# Varying an antibody Fv against a DUF3319 domain-containing protein

The starting design was an antibody Fv, made up of VH and VL, modelled against a DUF3319 domain-containing protein. All structures and all shifts in binding described here were predicted, not measured.

Target sequence: MAAATYRGFTLKTAGNSTDVWQVQIKNHTLSGSMPAVKKSIDWFCDTANIIDPKEFGSLGNKKETEGSPVQEDFHGYTLKNDNGNPNEWYCFFNGKLIKGGKLAMQKHIEAYLIAKQKAEQQQKK

Starting design: VH: QVQLVQSGAEVKKPGASVKVSCKASGYTFTDSYINWVRQAPGQGLEWMGEILIAVGLIYYDEKFQGRVTMTRDTSISTAYMELSRLRSDDTAVYYCARTDILDLTSIDYWGQGTTVTVSS VL: DIQMTQSPSFLSASVGDRVTITCRASQSINNLLAWYQQKPEKAPKRLIYKASTLASGVPSRFSGSGSGTEFTLTISSLQPEDFATYYCQQGFLNPLTFGQGTKLEIK

In silico complex, binder last:
């Protein structure tokens, strides 16, 4: 049995396994690899929403990547890349997980912000 | 009074292609995604993909990758879906459907549907 | 991909009945769940989005609840025009996925 603390949450190994970790967030018990569980904690801290560690399984299991993790802020959104693959950027965008190339994400965010600005101006008339 | 008006029914032979149009009105076309969803006779709804109209970004469901092409022409507020190498199991009603860019979580308006029949 | 499973697949009910349809996601989708109504040979119509928000123009007898993996659509007093097929759909991750549908038939 092992335990760890991450961003104020207590993580514990499940049963006899050293590879499966669990955390309690609100009324949810989340299980997965340590890296995947930490990403679900980050998602909750950043968005106040729950995402299953399974969604990070492919991203969190790439130990032998060539690239270091990279993070970039773009108009208040945090774009992350854990493995250096140019097509595996991801962003927690307004409660939705989007994945893909960085340029495509930036264009997506810009289109959203333009539409949001127009909607806000119409409310103020 | 958002409206999506689709092109008319098509009858095709196996191996052919079909291109369905979807003309939008009553809103700013570039502030949306257009989804394509099909429904085989007596079956449920099957999402095929989406296009973000403002920038032309596309996500295809992998089931259709390589056979489907989604495009748009913003000057006439029209989206297109082309499905190639048709098979008899592509017989379905094809819907275009809008997602508001400000709420990415659901489809709020649907076209009337286009029946595509693939038979020898 | 997130699988959506509806229950029941068929439901027979009378006008005035209270009807409940359940949708289960294969993983958490938070509250990003929509409900659609489809009548024969017609396009679907959105009833509910974000699990519990009623779409514009939809009668108040329709309601939605749930979060995470379990969601419910309720019709409080069934009307003749409510006999249709109902679909849930998750909006959390692409590809967007639908439940297999629940056909609500007149008894």
């Amino acid at each position: 049995m092992a335990a760890a603390t991450y961003r104020g949450f207590t993580l514990k190994t499940a049963g006899n396994s050293t590879d499966v970790w669990q955390v309690q967030i609100k009324n949810h018990t989340l299980s997965g690899s340590m890296p995947a569980v930490k990403k679900s904690i980050d998602w909750f801290c950043d968005t106040a929403n729950i995402i299953d560690p399974k969604e990070f399984g492919s991203l969190g299991n790439k130990k032998e990547t060539e690239g270091s993790p990279v993070q970039e802020d773009f108009h208040g959104y945090t774009l992350k890349n854990d493995n250096g693959n140019p097509n595996e950027w991801y962003c927690f965008f307004n409660g939705k997980l989007i994945k893909g190339g960085k340029l495509a994400m930036q264009k997506h965010i810009e289109a959203y912000l333009i539409a949001k600005q127009k909607a806000e101006q119409q409310q103020k008339k | 009074q958002v409206q999506l008006v689709q092109s008319g029914a098509e009858v095709k032979k196996p191996g052919a292609s079909v291109k369905v149009s979807c003309k939008a009105s009553g809103y700013t076309f570039t502030d949306s995604y257009i989804n394509w969803v099909r429904q085989a006779p007596g079956q449920g709804l099957e999402w095929m993909g989406e296009i973000l109209i403002a920038v032309g970004l596309i996500y295809y469901d992998e089931k259709f990758q390589g056979r489907v092409t989604m495009t748009r022409d913003t000057s006439i507020s029209t989206a297109y879906m082309e499905l190639s190498r048709l098979r008899s199991d592509d017989t379905a009603v094809y819907y275009c459907a809008r997602t508001d860019i400000l709420d990415l979580t659901s489809i709020d308006y649907w076209g009337q549907g286009t029946t595509v029949t693939v038979s020898s | 991909d997130i699988q959506m499973t509806q229950s029941p697949s068929f439901l027979s009910a009378s006008v005035g009945d209270r009807v409940t349809i359940t949708c289960r996601a294969s993983q958490s989708i938070n509250n990003l769940l929509a409900w659609y109504q489809q009548k024969p040979e017609k396009a679907p119509k959105r009833l509910i989005y974000k699990a519990s928000t009623l779409a514009s123009g939809v009668p108040s007898r329709f309601s939605g609840s749930g979060s995470g993996t379990e969601f419910t659509l309720t019709i409080s007093s069934l009307q003749p025009e409510d006999f249709a097929t109902y679909y849930c759909q998750q909006g959390f991750l692409n590809p967007l996925t639908f439940g297999q549908g629940t056909k609500l038939e007149i008894k």

Residues are numbered sequentially along each chain, and binder residues are marked VH or VL.

VH lay mainly along a helical stretch of the target. VH Y33 hydrogen-bonded to target H108, VH L52 rested against the same histidine, and VH V55 met target K107. Further along, VH D31 touched target A115 and formed a salt bridge with K118. In CDR-H3, VH I101 and L102 together covered target A111, Y112, A115 and K116, while VH L104 reached the target's strand residues F93 and K96.

In the other chain, the backbone of VL G91 hydrogen-bonded to target K96. VL N30 met target N49 and I50, VL F92 lay against target W43 and I51, and VL Q27 and L93 contacted target E55. This design was the first template, meaning the best design so far, on which each round was built.

## Round 1: VL N30D

The change N30D in CDR-L1 ranked worse than the template. The asparagine had rested on target N49 and hydrogen-bonded to the backbone of I50. Aspartate has nearly the same shape, but it is charged and its side chain cannot donate a hydrogen bond, which may have cost that link. The variant could not be placed reliably, so its own contacts were unknown.

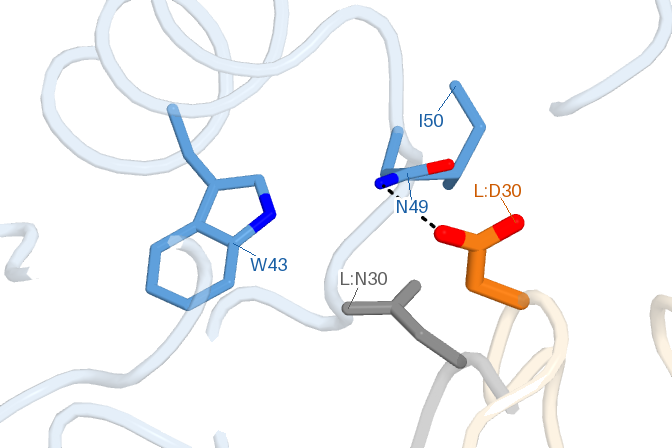
VL N30D near target W43, N49 and I50, with the old side chain in gray, the new one in orange and target residues in blue. These views use one predicted model apiece and draw its polar contacts as dashes; the text counts only contacts that most of the models share.

## Round 2: VH D31L and VL F92N

Combining VH D31L with VL F92N gave a far poorer predicted binder. Leucine could not replace the aspartate's salt bridge to target K118, and a small, polar asparagine offered little of the surface that the phenyl ring had laid against target W43 and I51. Either loss could have mattered. With no dependable model of the complex and neither change tested alone, their effects could not be separated.

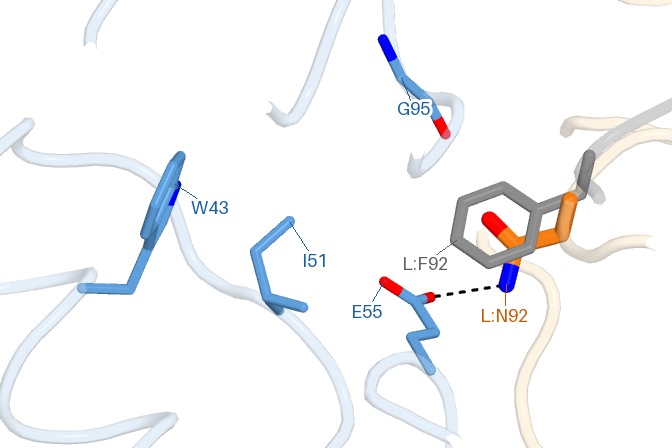
VL F92N with target W43, I51, E55 and G95.

## Round 3: VH L52G

Predicted binding was greatly reduced by L52G in CDR-H2. The leucine had pressed against target H108. Glycine has no side chain and makes the backbone more flexible, so it probably left the histidine less covered and may have loosened the loop, although the variant's position on the target was too uncertain to show this.

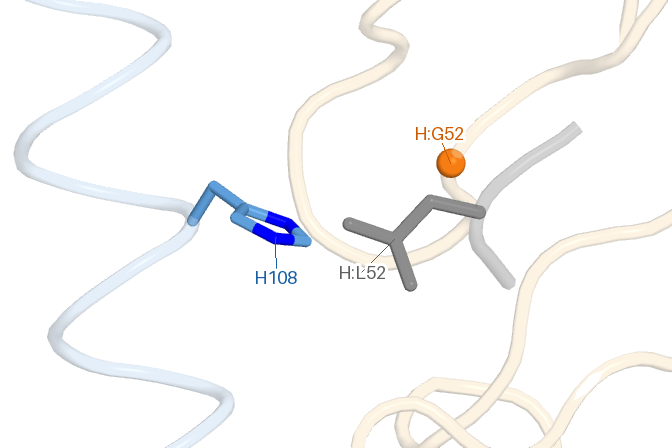
VH L52G beside target H108.

## Round 4: VL N30Q

With VL N30Q, the design ranked lower than the template, and no trustworthy pose emerged. Glutamine kept the amide but carried it one carbon further out. Together with round 1, this suggested that the hydrogen bond to the backbone of target I50 depended on both the chemistry and the length of asparagine.

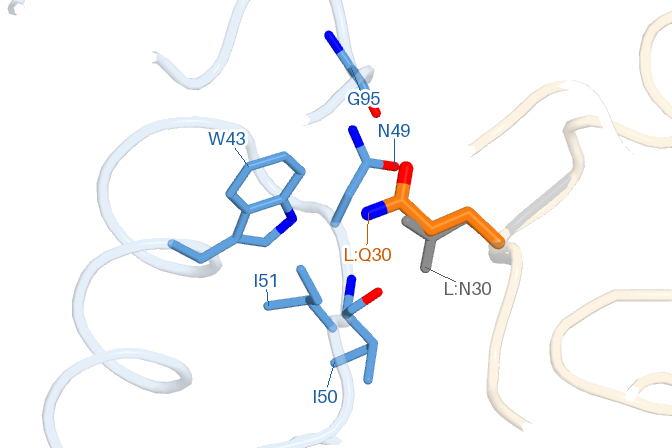
VL N30Q, laid onto the earlier design's pose, near target W43, N49, I50, I51 and G95.

## Round 5: VH I101Y

The modelled interaction became much weaker with I101Y in CDR-H3. Isoleucine had fitted against target A111 and Y112, where the small alanine lets a partner come close to the helix. A long, rigid tyrosine may have been too bulky there, though no reliable structure was available to confirm a clash. The starting design remained the template.

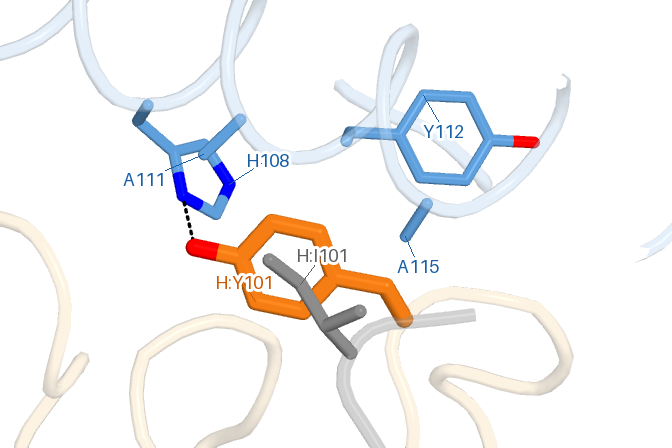
VH I101Y with target H108, A111, Y112 and A115.

## Round 6: VH T28E and VL L93Q

The pair VH T28E and VL L93Q ranked better, and both changes entered the template. VH position 28 only grazed target K118, whether as threonine or glutamate. VL L93 had lain against target E55, whereas the glutamine lay against target L97 in a shifted pose.

Next door, VL F92 left target W43, settled on L97 and formed a backbone-to-backbone hydrogen bond with it, while VL Q27 stopped packing against target E55. Exposed backbone groups on a strand are natural hydrogen-bonding partners, so this pairing may explain the gain. The contacts pointed toward CDR-L3, but neither change was isolated, and a longer-range attraction between VH E28 and target K118 remained possible.

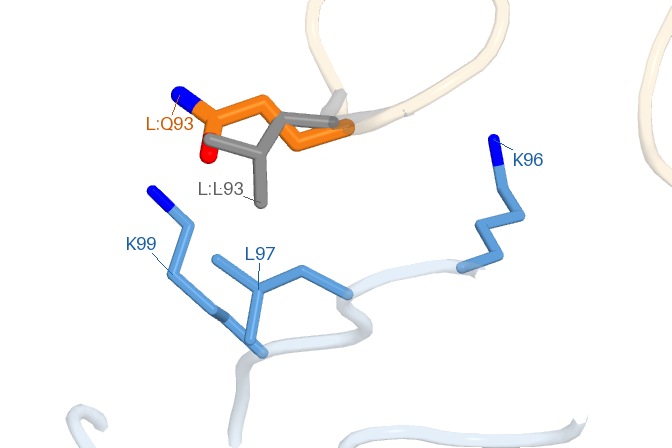
VL L93Q near target K96, L97 and K99, with the old binder laid onto the new pose.

## Round 7: VH I58K

Predicted binding was essentially unchanged by I58K in CDR-H2. Neither isoleucine nor lysine made a lasting contact with the target, which probably explains why so large a switch in chemistry mattered so little. The template kept its isoleucine.

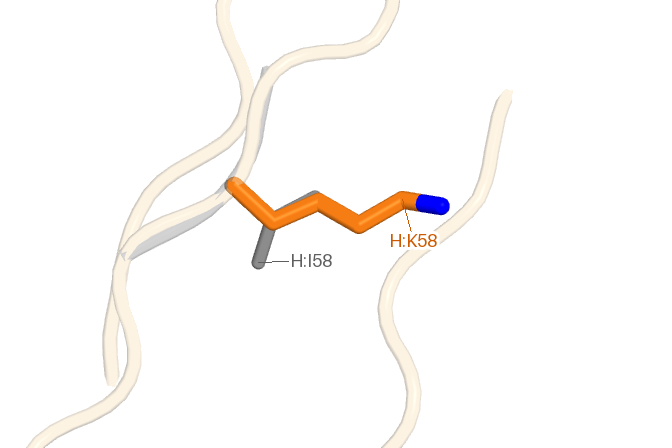
VH I58K, with the old binder laid onto the new pose and no target residue close enough to draw.

## Round 8: VH L57N

The neighbouring change, VH L57N, ranked far worse. In the template, this leucine lay against target A104 and H108, one helical turn apart. Asparagine is shorter and polar, and burying its amide without a hydrogen-bonding partner is costly. Lost hydrophobic packing was therefore a plausible cause, although the variant's binding geometry was unresolved.

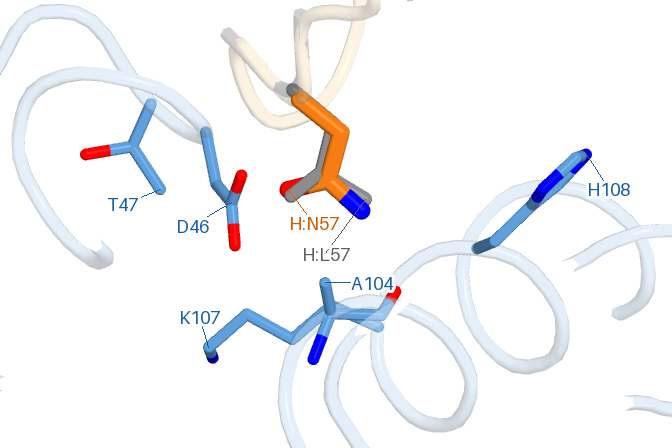
VH L57N, laid onto the earlier design's pose, among target D46, T47, A104, K107 and H108.

## Round 9: VL Q93R

VL Q93R produced a much poorer predicted binder. The glutamine had rested on target L97, close to K96 and K99. Arginine's large, positive guanidinium group might have fitted badly there or been repelled by those lysines in this pose. Without a credible placement of the variant, both ideas remained conjecture.

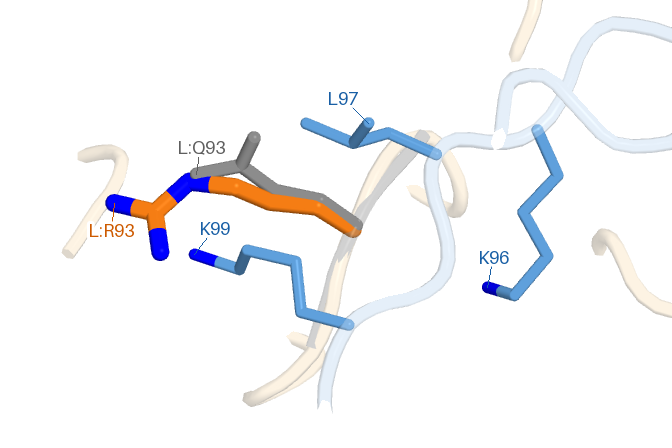
VL Q93R, laid onto the earlier design's pose, beside target K96, L97 and K99.

## Round 10: VH Y33T and VL G91Q

When VH Y33T and VL G91Q were made together, the modelled interaction got weaker. The tyrosine had both packed against and hydrogen-bonded to target H108, while the much shorter threonine held no steady contact. VL Q91 preserved the glycine's backbone hydrogen bond to target K96. Losing the tyrosine was the more visible cost, but the pose also moved, and the glutamine could have contributed.

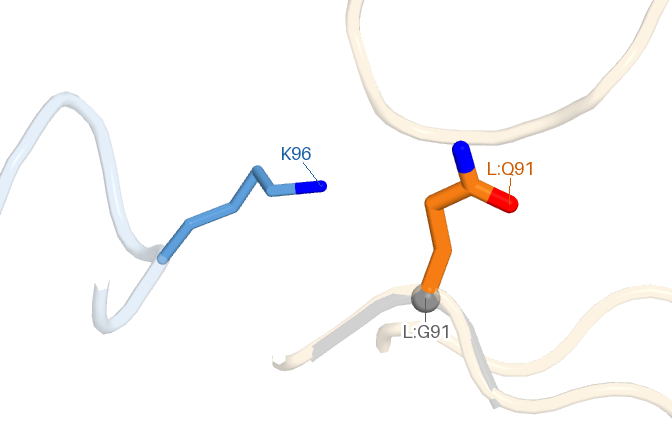
VL G91Q beside target K96, with the old binder laid onto the new pose.

## Round 11: VH G56D and VL F92L

The variant carrying VH G56D and VL F92L ranked lower. VH position 56 had no stable target contact before or after. VL F92 had been lying against target L97 and the target's own F92. The leucine kept the backbone hydrogen bond with L97 but packed against target E55 instead.

The bond from VL G91 to target K96 and the contact between VL Q93 and target L97 also disappeared. The aromatic ring may have helped seat CDR-L3, though replacing the VH glycine could also have strained CDR-H2.

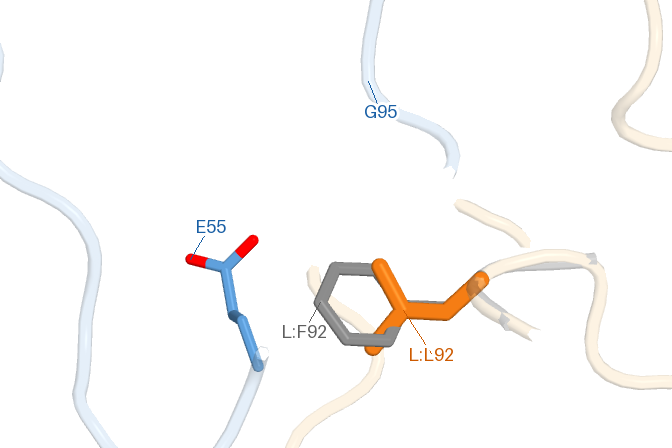
VL F92L near target E55 and G95, with the old binder laid onto the new pose.

## Round 12: VL L32S

Predicted binding was improved by L32S in CDR-L1, and this variant became the template. The leucine had leaned on target K96, whereas the serine hydrogen-bonded to the backbone of target G95, in a loop.

The pose shifted as well. Target K96 lost its bond to the VL G91 backbone but gained a salt bridge with VH E50 and a hydrogen bond with VL N94. VH T105 came against target G95, and VL Q93 left target L97. The smaller side chain seemed to make room for polar partners to reach the lysine, an example of how much of a change's effect can lie at other residues.

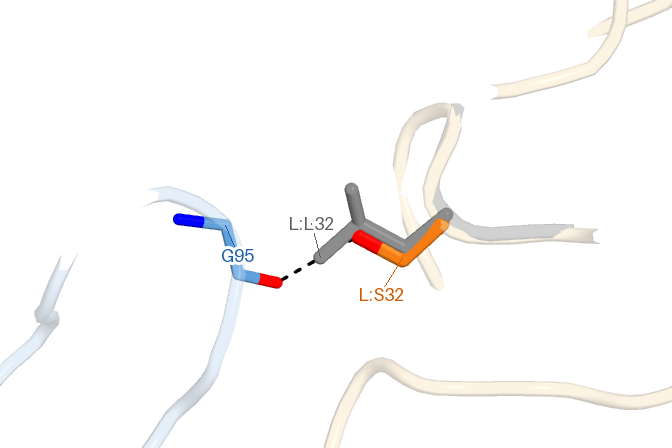
VL L32S beside target G95, with the old binder laid onto the new pose.

## Round 13: VL Q93K

VL Q93K ranked about level with the template and was not kept. In the current pose, the glutamine hydrogen-bonded to target E55. Lysine packed against that glutamate and formed a salt bridge with it, apparently an even trade, as is common when charges must give up water to pair. Since arginine had been tried in a different pose, round 9 did not imply that every positive charge here was unfavorable.

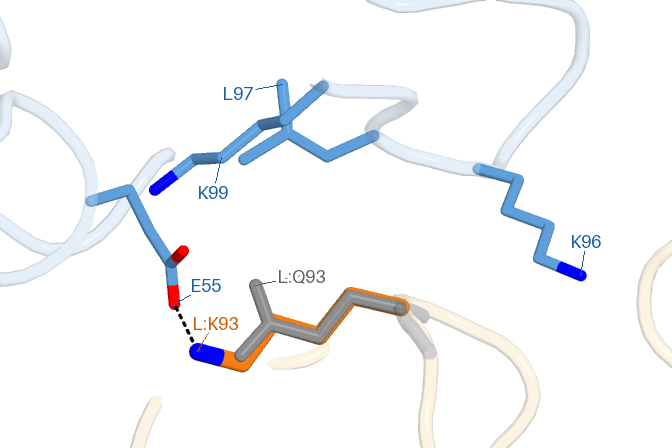
VL Q93K with target E55, K96, L97 and K99.

## Round 14: VH L102V

The change L102V in CDR-H3 sharply reduced predicted binding. Leucine had spanned target Y112, A115 and K116, and the shorter valine no longer reached K116. VH I101 picked up a contact with target A115, but this did not make up the difference. Reach along the helix appeared to matter, and valine's branching close to the backbone may also have suited the loop less well.

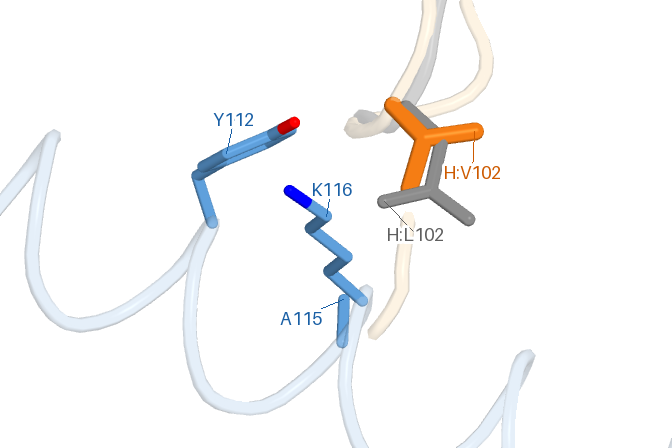
VH L102V against target Y112, A115 and K116, with the old binder laid onto the new pose.

## Round 15: VH L104I

VH L104I gave a better predicted binder and was carried into the template. Isoleucine retained the leucine's contacts with target F93 and K96 and added target N94. Elsewhere, VH L52 gained a contact with target A111. Because leucine and isoleucine are isomers of similar hydrophobicity, the benefit probably came from a closer match in shape.

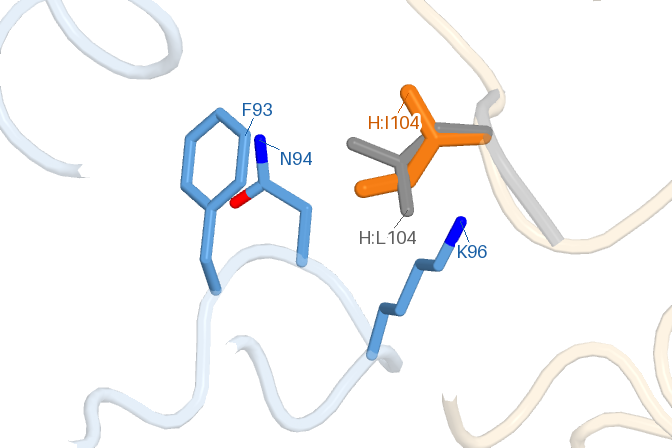
VH L104I with target F93, N94 and K96, the old binder laid onto the new pose.

## Round 16: VH V55F and VH L102V

Together, VH V55F and L102V left the ranking about the same, and neither was retained. Where VH V55 had touched only target K107, phenylalanine extended to E110 and A111. VH V102 held only target Y112, giving up A115 and K116. Given the large cost of L102V in round 14, the ring's broader packing may have compensated. However, V55F was never tried alone, and the template had since acquired VH I104.

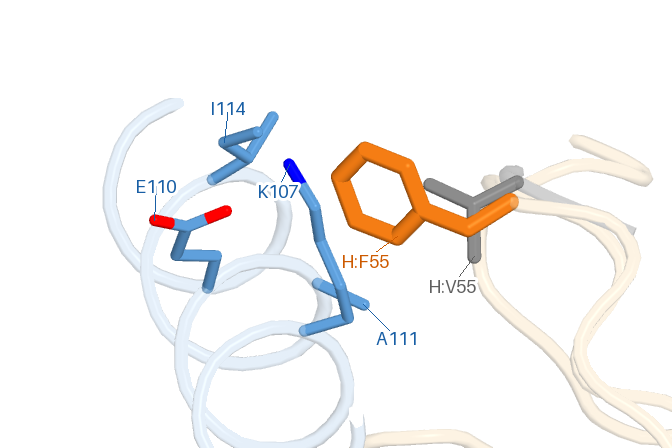
VH V55F near target K107, E110, A111 and I114.

## Round 17: VH Y59A

The modelled interaction was about as strong with Y59A in CDR-H2 as without it. Neither side chain engaged the target consistently, so removing the ring apparently cost the interface little. The template kept the tyrosine.

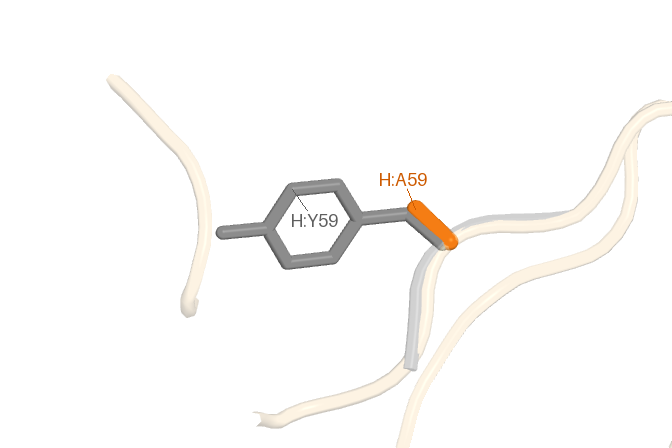
VH Y59A, with the old binder laid onto the new pose and no target residue near enough to show.

## The final design

The best design was the template from round 15, carrying VH T28E, VH L104I, VL L32S and VL L93Q. It ranked far higher than the start, and its interface was predicted with confidence.

Final design: VH: QVQLVQSGAEVKKPGASVKVSCKASGYEFTDSYINWVRQAPGQGLEWMGEILIAVGLIYYDEKFQGRVTMTRDTSISTAYMELSRLRSDDTAVYYCARTDILDITSIDYWGQGTTVTVSS VL: DIQMTQSPSFLSASVGDRVTITCRASQSINNSLAWYQQKPEKAPKRLIYKASTLASGVPSRFSGSGSGTEFTLTISSLQPEDFATYYCQQGFQNPLTFGQGTKLEIK

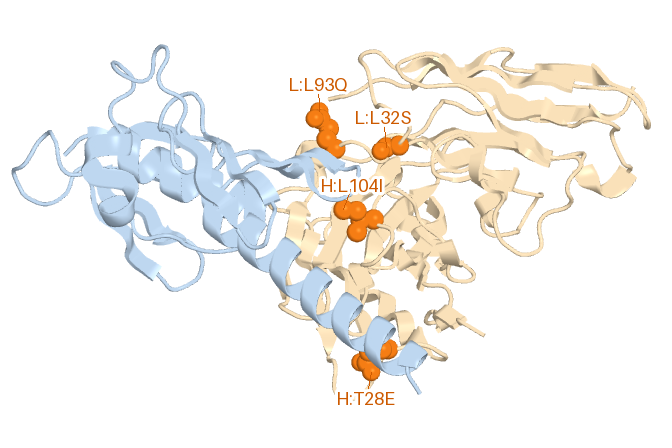
The whole final complex, with the target in pale blue, the binder in pale orange and side chains that differ from the start as orange spheres.

## What this target wants from a binder

Along the target helix from A104 to K118, the predictions favored well-fitted hydrophobic side chains: leucines at VH 52 and 57 around target H108, isoleucine at VH 101, and a leucine at VH 102 long enough to reach target K116. VH Y33 and D31 added polar links to target H108 and K118, although each was changed only in a pair. An aromatic residue at VH 55 remained an untested possibility on its own, while VH 58 and 59 tolerated the changes tried.

Around target residues 92 to 97, the predictions favored a mix of shape and polar pairing. This meant isoleucine at VH 104, a small hydrogen-bonding residue at VL 32, and VH E50 and VL N94 as partners for target K96. The higher-ranked designs also kept phenylalanine at VL 92, with glutamine or lysine at VL 93.

The changes to avoid, by these predictions, were shortening the helix-facing leucines or making them polar, putting tyrosine at VH 101, and, at least in the poses where they were tried, replacing VL N30 with aspartate or glutamine or placing arginine at VL 93.